# Mutations in a minibinder against a mycobacterial nuclear transport factor 2 family protein

The target was a nuclear transport factor 2 family protein from an unclassified Mycobacterium.

Target sequence: MSDLLSEDQRQVTEATRGVITAAYTAAKASDMARITEILDPDVVLHEAASLGNGGVHRGIQNVLQAMAYVFETFDMAKLTVDDIVVDRELAVGLVNLVFRDREGGCSVAEVWRVHDGRIVEVRPFYWDTAAIIGAAS

Starting minibinder sequence: GLLIVLFDKENNLLFNVTLDDDEDIEEVLKKVDEESKKLILKALDEFKKGKGLTYRDENGFRAVVREIR

A model of the two together, with the target as the first chain:
């Protein structure tokens, strides 16, 4: 499939991969300042509705607030990335998050859109949101 | 306008400030403590000089400047 892309499309694809790799590196290091640098001013986060930070968050300020929930829930130093699949400005990260204050974690497929070297959209698909919200009594 | 976001040395989000294109920076920063004000002003100076989006002081505190619409 990559052999069907033009040279310009391949360059965009590799630029997107670089941005998302930087985002996961920053997230693993809890480097919110670096994340703030790579977010588009009009970025949109579509967070799973059932989570404490669920819903649509627009703009750098709102997205940073929503990400705080994730950083408080998971031990980001234990983030692992299985793969990043990229096609032009669209990326999917296949990642594993580990809970900060309890056993276990959650697999996530995170869909990213990048434009002009900045993240414009993020939509995480969690394997098991019930585990995240702590449905245990 | 501009968005300035402050982080402590442990990467905790402290607060942010918005500066609209026609706002007086002294008025916007009136309520900000002197150490944060110093950091914000330095970060803005470096941003305007094209030196980058983030300024980090000697104590590890950071201010990130971003254009917003």
């Amino acid at each position: 499939m990559s052999d069907l892309l033009s040279e310009d499309q391949r360059q965009v694809t590799e630029a997107t991969r670089g941005v998302i790799t930087a985002a996961y590196t920053a997230a693993k290091a809890s480097d919110m300042a670096r994340i703030t640098e790579i977010l588009d001013p009009d970025v949109v986060l579509h967070e799973a509705a059932s989570l404490g930070n669920g819903g649509v968050h627009r703009g750098i300020q709102n997205v940073l607030q929503a990400m705080a929930y994730v950083f408080e829930t998971f031990d980001m130093a234990k983030l692992t990335v299985d793969d990043i699949v990229v096609d032009r400005e669209l990326a999917v990260g296949l990642v594993n998050l580990v809970f900060r204050d309890r056993e276990g974690g959650c697999s996530v497929a995170e869909v990213w859109r990048v434009h002009d070297g900045r993240i414009v959209e993020v939509r995480p698909f969690y394997w098991d949101t019930a585990a995240i919200i702590g449905a245990a009594s | 306008g501009l968005l300035i976001v402050l982080f402590d040395k442990e990467n905790n989000l402290l607060f942010n400030v918005t500066l609209d294109d026609d706002e007086d920076i002294e008025e916007v920063l009136k309520k900000v403590d002197e150490e944060s004000k110093k950091l914000i002003l330095k970060a803005l100076d470096e941003f305007k000089k094209g030196k980058g989006l983030t300024y980090r002081d000697e104590n590890g505190f950071r201010a990130v400047v971003r254009e917003i619409r």

All structures here were modelled rather than measured, so every effect on binding is a prediction.

## N11S

N11S left the design an about equally good binder in the prediction. Asn11, in a binder loop, had rested against target Ser30 and hydrogen-bonded to its backbone. The shorter serine lay against target Asp31 and bonded to the backbone of Met32 and Ala33. One set of polar contacts apparently compensated for the other. The starting design remained the reference, the best design so far and the basis for the next mutation.

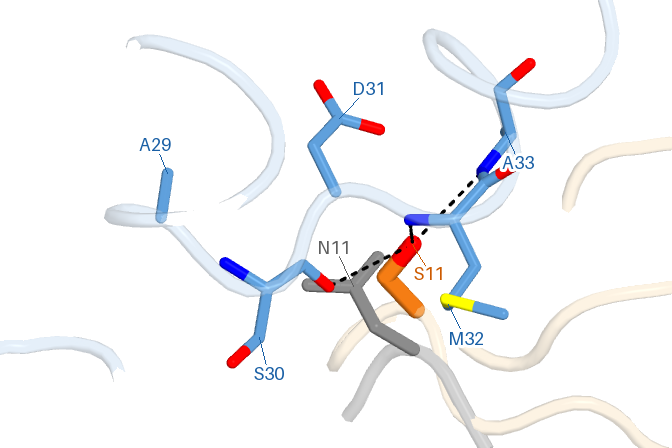
N11S beside target residues Ala29 to Ala33, with the old side chain in gray, the new one in orange and the target's residues in blue. Throughout, dashed lines are the polar contacts of just the one model drawn; the text goes by what most predictions agree on, which may be fewer bonds.

## R62N

Owing to R62N, the complex was predicted to weaken greatly. Arg62, on the binder's fourth strand, had formed a salt bridge with target Asp31 and leaned on Ala33. With asparagine, the binder could not be placed reliably. A short, neutral amide probably lacked the reach or charge suited to this patch, and the mutation was dropped.

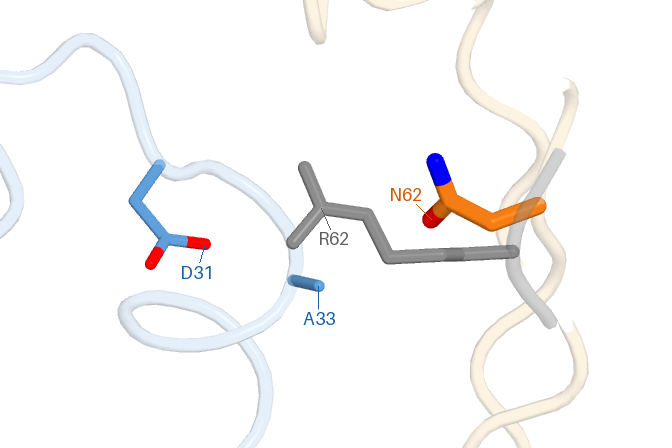
R62N with target Asp31 and Ala33.

## F7M

The F7M variant lost much of its predicted affinity and was set aside. Phe7, on the binder's first strand, had lain against Met32 and Ala33 of a target helix, whereas the variant had no well-defined binding mode. Methionine is also hydrophobic, which suggested that the flat, rigid shape of the ring mattered.

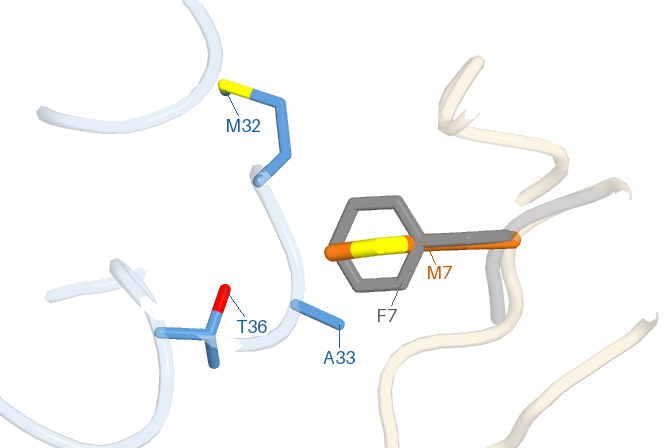
F7M laid onto the reference pose, with target Met32, Ala33 and Thr36.

## I68V

I68V left the design a weaker binder in the model and was not kept. Ile68, at the end of the binder's fourth strand, had only grazed target Pro41. Valine retained the branching with one carbon fewer, yet the binder's placement became uncertain. So marginal a contact did not explain the loss.

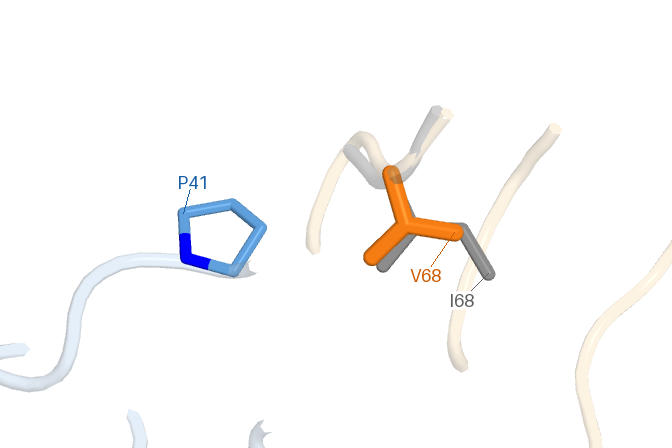
I68V with target Pro41.

## F7R

Owing to F7R, the modelled complex weakened sharply, and the reference kept its phenylalanine. The mutation put a flexible, charged side chain where the binder's ring had covered target Met32 and Ala33, and no dependable arrangement emerged. Those nonpolar residues presumably offered little to repay stripping water from a guanidinium group.

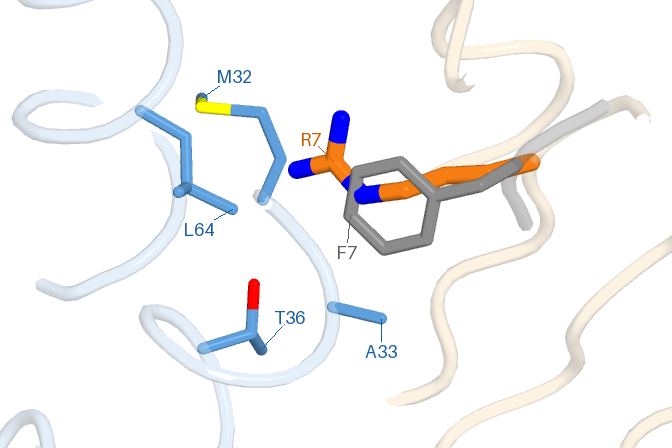
F7R laid onto the reference pose, with target Met32, Ala33, Thr36 and Leu64.

## R66N

The R66N variant suffered a large loss of predicted affinity and was discarded. Arg66, on the binder's fourth strand, had hydrogen-bonded to the backbone of target Thr36, Glu37 and Leu39 while lying against Glu37 and Ile60. Asparagine removed a like charge near target Arg118, but the variant found no clear position. It was probably too short to replace arginine, which can donate hydrogen bonds to several carbonyls at a helix end.

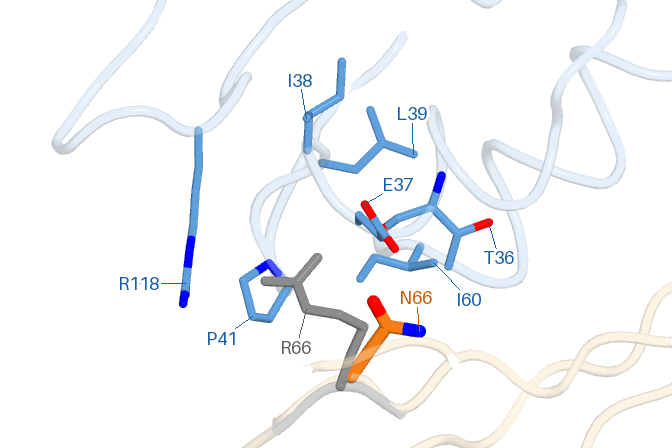
R66N laid onto the reference pose, with target residues including Thr36, Glu37, Leu39, Ile60 and Arg118.

## R62F

R62F left the design a far weaker binder by prediction and was not carried forward. Phenylalanine could in principle have covered target Ala33, as the binder's arginine had, but it brought no charge to complement target Asp31. The bound geometry was unresolved. As with asparagine, the result suggested a preference for a flexible, positive side chain.

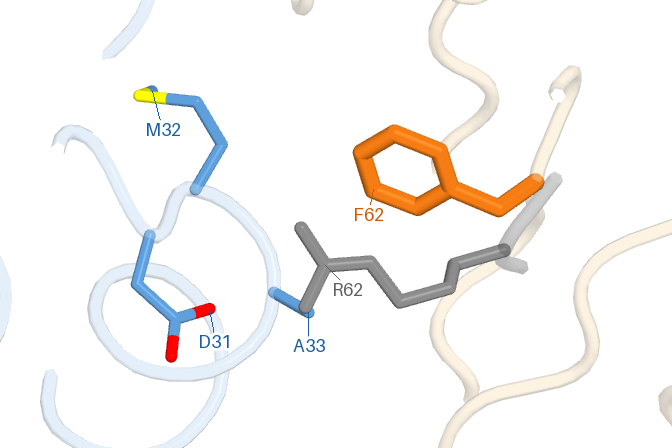
R62F with target Asp31, Met32 and Ala33.

## T54F

Owing to T54F, the computed complex became much weaker, so the reference stood. Thr54, on the binder's third strand, had hydrogen-bonded to target Glu37. The variant could not be positioned with confidence, plausibly because it lost the hydroxyl and placed a bulky nonpolar ring beside a carboxylate.

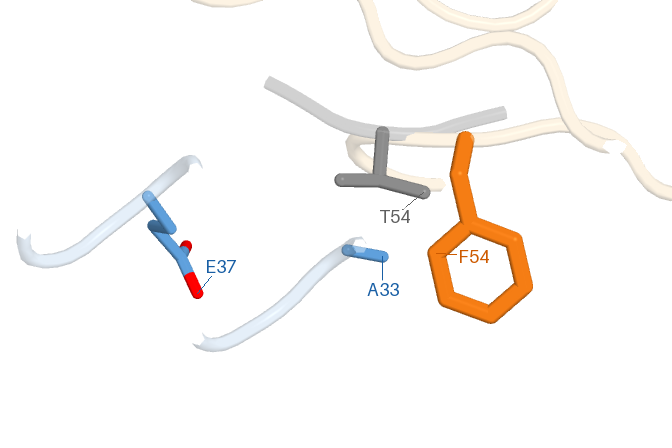
T54F with target Ala33 and Glu37.

## L53Q

The L53Q variant was predicted to lose a great deal of affinity and was rejected. Leu53, in a binder loop, had rested on target Glu37. Although glutamine can hydrogen-bond to an acid, no trustworthy complex resulted. Leucine may have served by covering the nonpolar stem of the glutamate and sheltering its bond to binder Thr54.

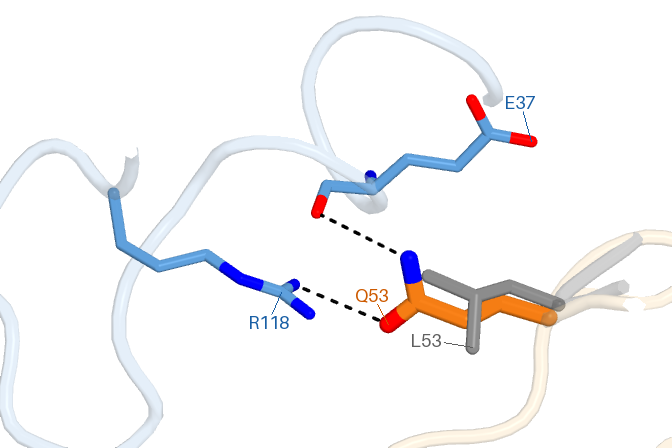
L53Q with target Glu37 and Arg118.

## E67L

E67L left the design a much poorer binder in the model and was not retained. Glu67, on the binder's fourth strand, had made only glancing contact with target Pro41, and the leucine variant had no settled orientation on the target. The contacts did not account for an effect this large.

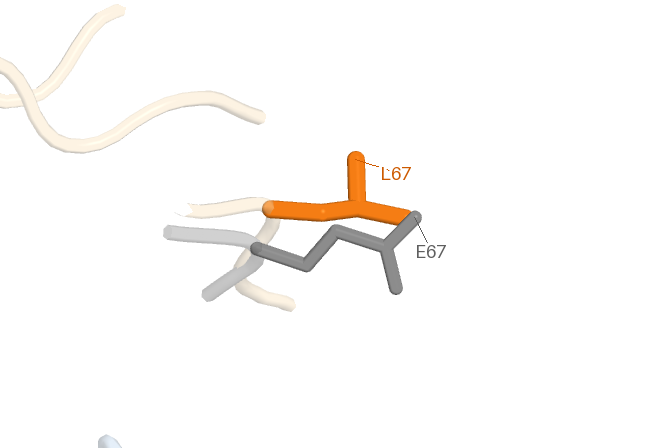
E67L, with no target residue close enough to be drawn.

## F7W

Owing to F7W, the complex was expected to weaken severely, and the mutation was dropped. Tryptophan preserved the aromatic character of binder Phe7, yet the fit against target Met32 and Ala33 gave way to an uncertain placement. The larger double ring probably exceeded the space available.

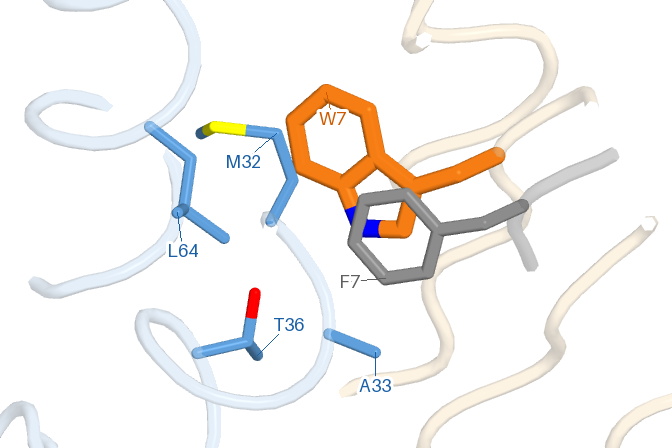
F7W with target Met32, Ala33, Thr36 and Leu64.

## L13H

The L13H variant lost computed affinity by a wide margin and went no further. Leu13, in a binder loop, had merely brushed target Gln65, and with histidine the binding mode was ill defined. That faint contact offered little explanation, although a polar ring might have disturbed the loop itself.

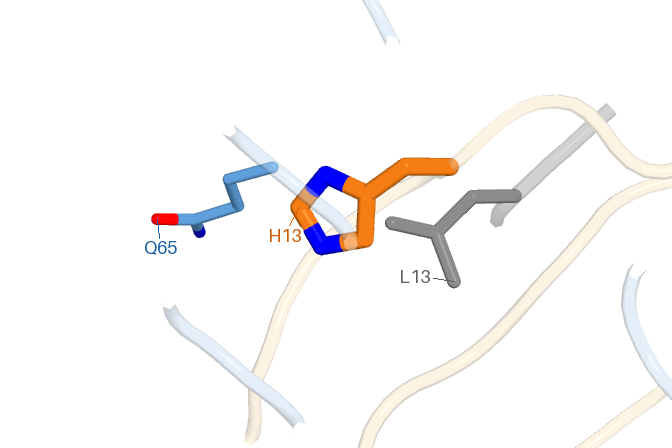
L13H with target Gln65.

## V64Q

V64Q left the design a far weaker predicted binder, and the reference was unchanged. Val64, on the binder's fourth strand, had nestled against Ala33 and Thr36, one turn apart on a target helix. The variant yielded no reliable bound structure. Glutamine was probably too long and polar for this close fit, and it also favors strands less than valine does.

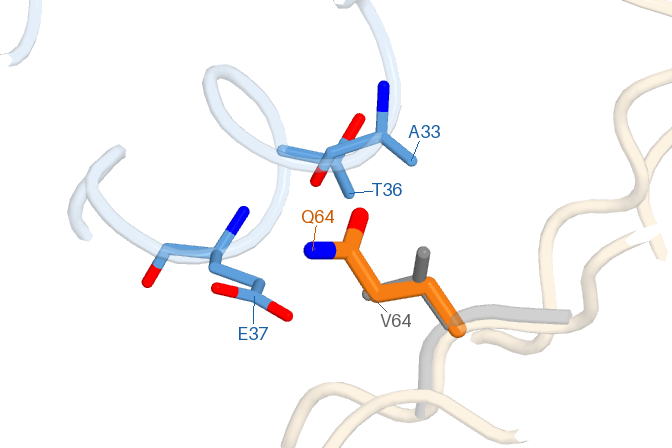
V64Q laid onto the reference pose, with target Ala33, Thr36 and Glu37.

## V17E

Owing to V17E, the modelled complex strengthened, and this variant became the reference. Val17, on the binder's second strand, had made no steady contact with the target, and the glutamate only skimmed target Gln61.

The larger changes lay elsewhere. Binder Asn16 exchanged its earlier hydrogen bond to target Gln61 for bonds involving its own backbone and that of Gln61. Binder Asn11 gained contact with target Met32, while binder Arg62 lost its salt bridge to target Asp31. The benefit therefore seemed indirect, perhaps a small shift in how the binder was seated, and it showed that the salt bridge was dispensable in this setting.

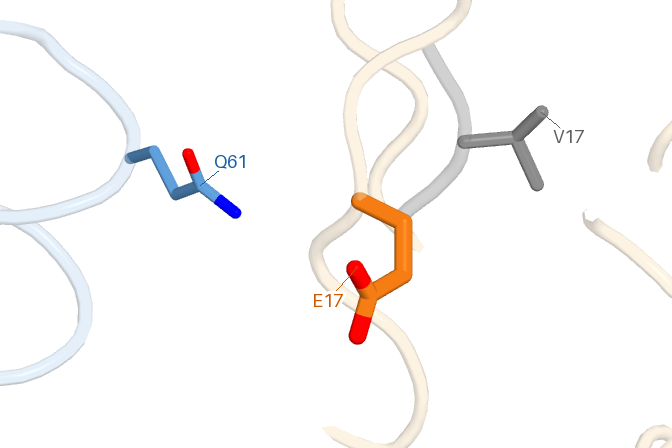
V17E with target Gln61.

## R66H

The R66H variant lost much of the new reference's predicted affinity and was not kept. The binder's histidine still lay against target Glu37 and Ile60, added contact with Thr36, and hydrogen-bonded to Arg118 where arginine had presented a like charge. It retained the bond to the Thr36 backbone but lost those to Glu37 and Leu39. Together with R66N, this implied that reaching along the target backbone mattered more than relieving charge repulsion.

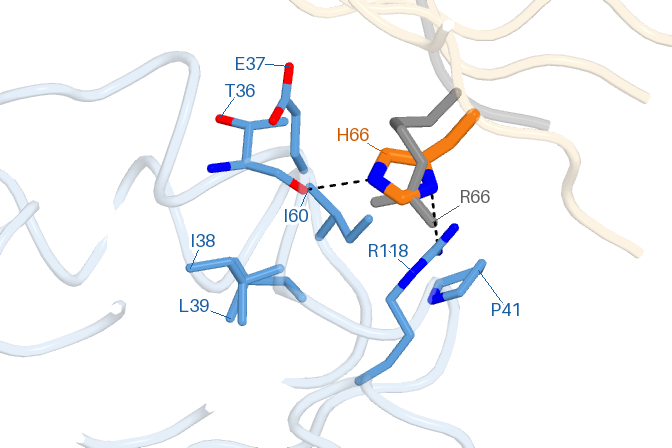
R66H with target residues including Thr36, Glu37, Leu39, Ile60 and Arg118.

## E67L on the V17E background

E67L, now combined with V17E, again left the design a much weaker binder by prediction and was discarded. This time the complex was defined: binder Leu67 grazed target Pro41 as the glutamate had, and binder Ile68 settled against that proline. These contacts did not explain the loss. The glutamate may have mattered to the binder's own structure or charge balance.

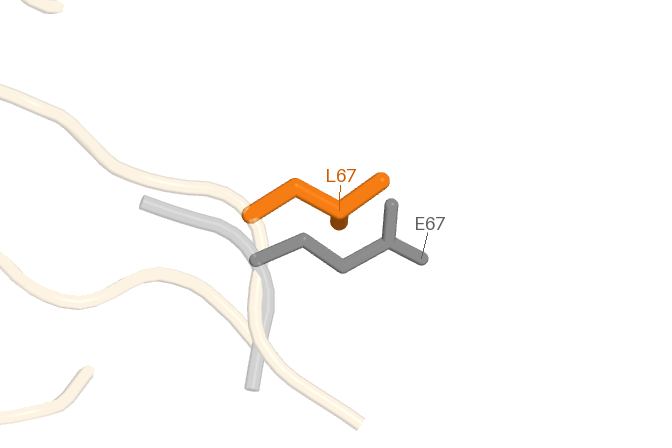
E67L in the V17E design, with no target residue near enough to be drawn.

## N16Y

Owing to N16Y, the predicted complex weakened greatly, so the reference kept its asparagine. Asn16, on the binder's second strand, had lain against target Gln61 and shared hydrogen bonds with it through both backbones. Tyrosine has the same backbone groups, yet the variant could not be placed securely. Its bulk may have prevented the close approach those bonds required.

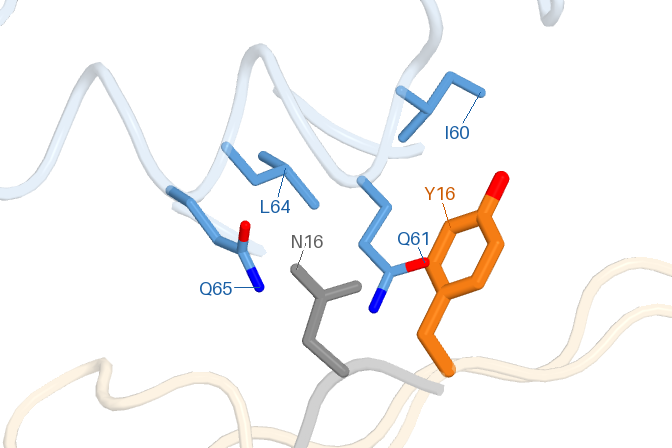
N16Y with target Ile60, Gln61, Leu64 and Gln65.

## R62K

The R62K variant gained a great deal of predicted affinity and became the reference, with V17E retained. Binder Arg62, already without its salt bridge, had rested on target Ala33, and lysine did the same, so the contacts did not explain the gain. Unlike the asparagine and phenylalanine tried in the starting design, lysine preserved a flexible chain and a positive charge near target Asp31. Its smaller tip may have been easier to accommodate than arginine's.

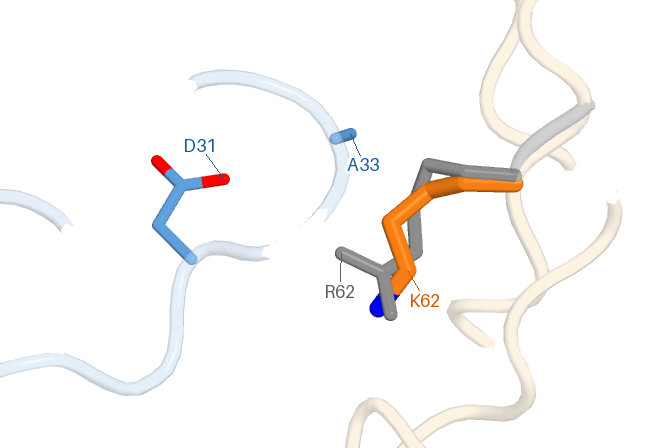
R62K with target Asp31 and Ala33.

## F7Y

F7Y left the design a far weaker binder in the model and was not adopted. Tyrosine added only a hydroxyl to the binder ring that had covered target Met32 and Ala33, but no convincing bound arrangement remained. Along with methionine, arginine and tryptophan, it pointed to a snug nonpolar site with little tolerance for a change in shape or polarity.

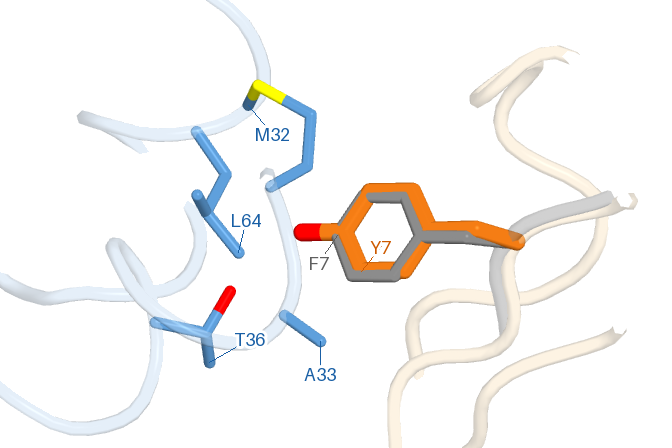
F7Y laid onto the reference pose, with target Met32, Ala33, Thr36 and Leu64.

## The final design, V17E/R62K

The best design overall carried V17E/R62K. It was predicted to bind far better than the starting design, and its interface was modelled with confidence.

Final sequence: GLLIVLFDKENNLLFNETLDDDEDIEEVLKKVDEESKKLILKALDEFKKGKGLTYRDENGFKAVVREIR

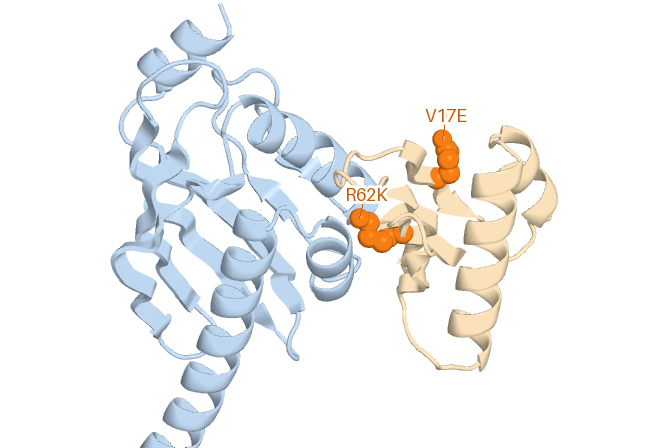
The whole final complex, with the target in pale blue, the binder in pale orange and the side chains changed by V17E/R62K as orange spheres.

## What the predictions favored for this target

The predictions favored a closely fitted nonpolar face against the target's helices. Binder position 7 called for phenylalanine over target Met32 and Ala33, position 64 for a compact valine against Ala33 and Thr36, and position 53 for leucine against Glu37. Binder Leu13 lay against target Gln65 in the final design. Binder Leu3 and Val5 extended the face over target Ile60, Gln61 and Leu64, but were never varied.

Among the binder's polar residues, the models favored Arg66 reaching the target backbone at Thr36, Glu37 and Leu39, Thr54 bonding to Glu37, and a small Asn16 close to Gln61. Binder position 62 did best with a flexible positive residue, with lysine preferred to arginine once Glu17 was present. Glutamate at position 17 appeared to help indirectly, and position 11 accepted either asparagine or serine.

The predictions argued against reshaping the binder's Phe7, shortening Arg66, removing the charge at position 62, placing large rings at positions 16 or 54, and making positions 13, 53 or 64 polar. They also favored keeping binder Glu67 and Ile68, where slight contact with the target did not mean that a residue could be changed freely.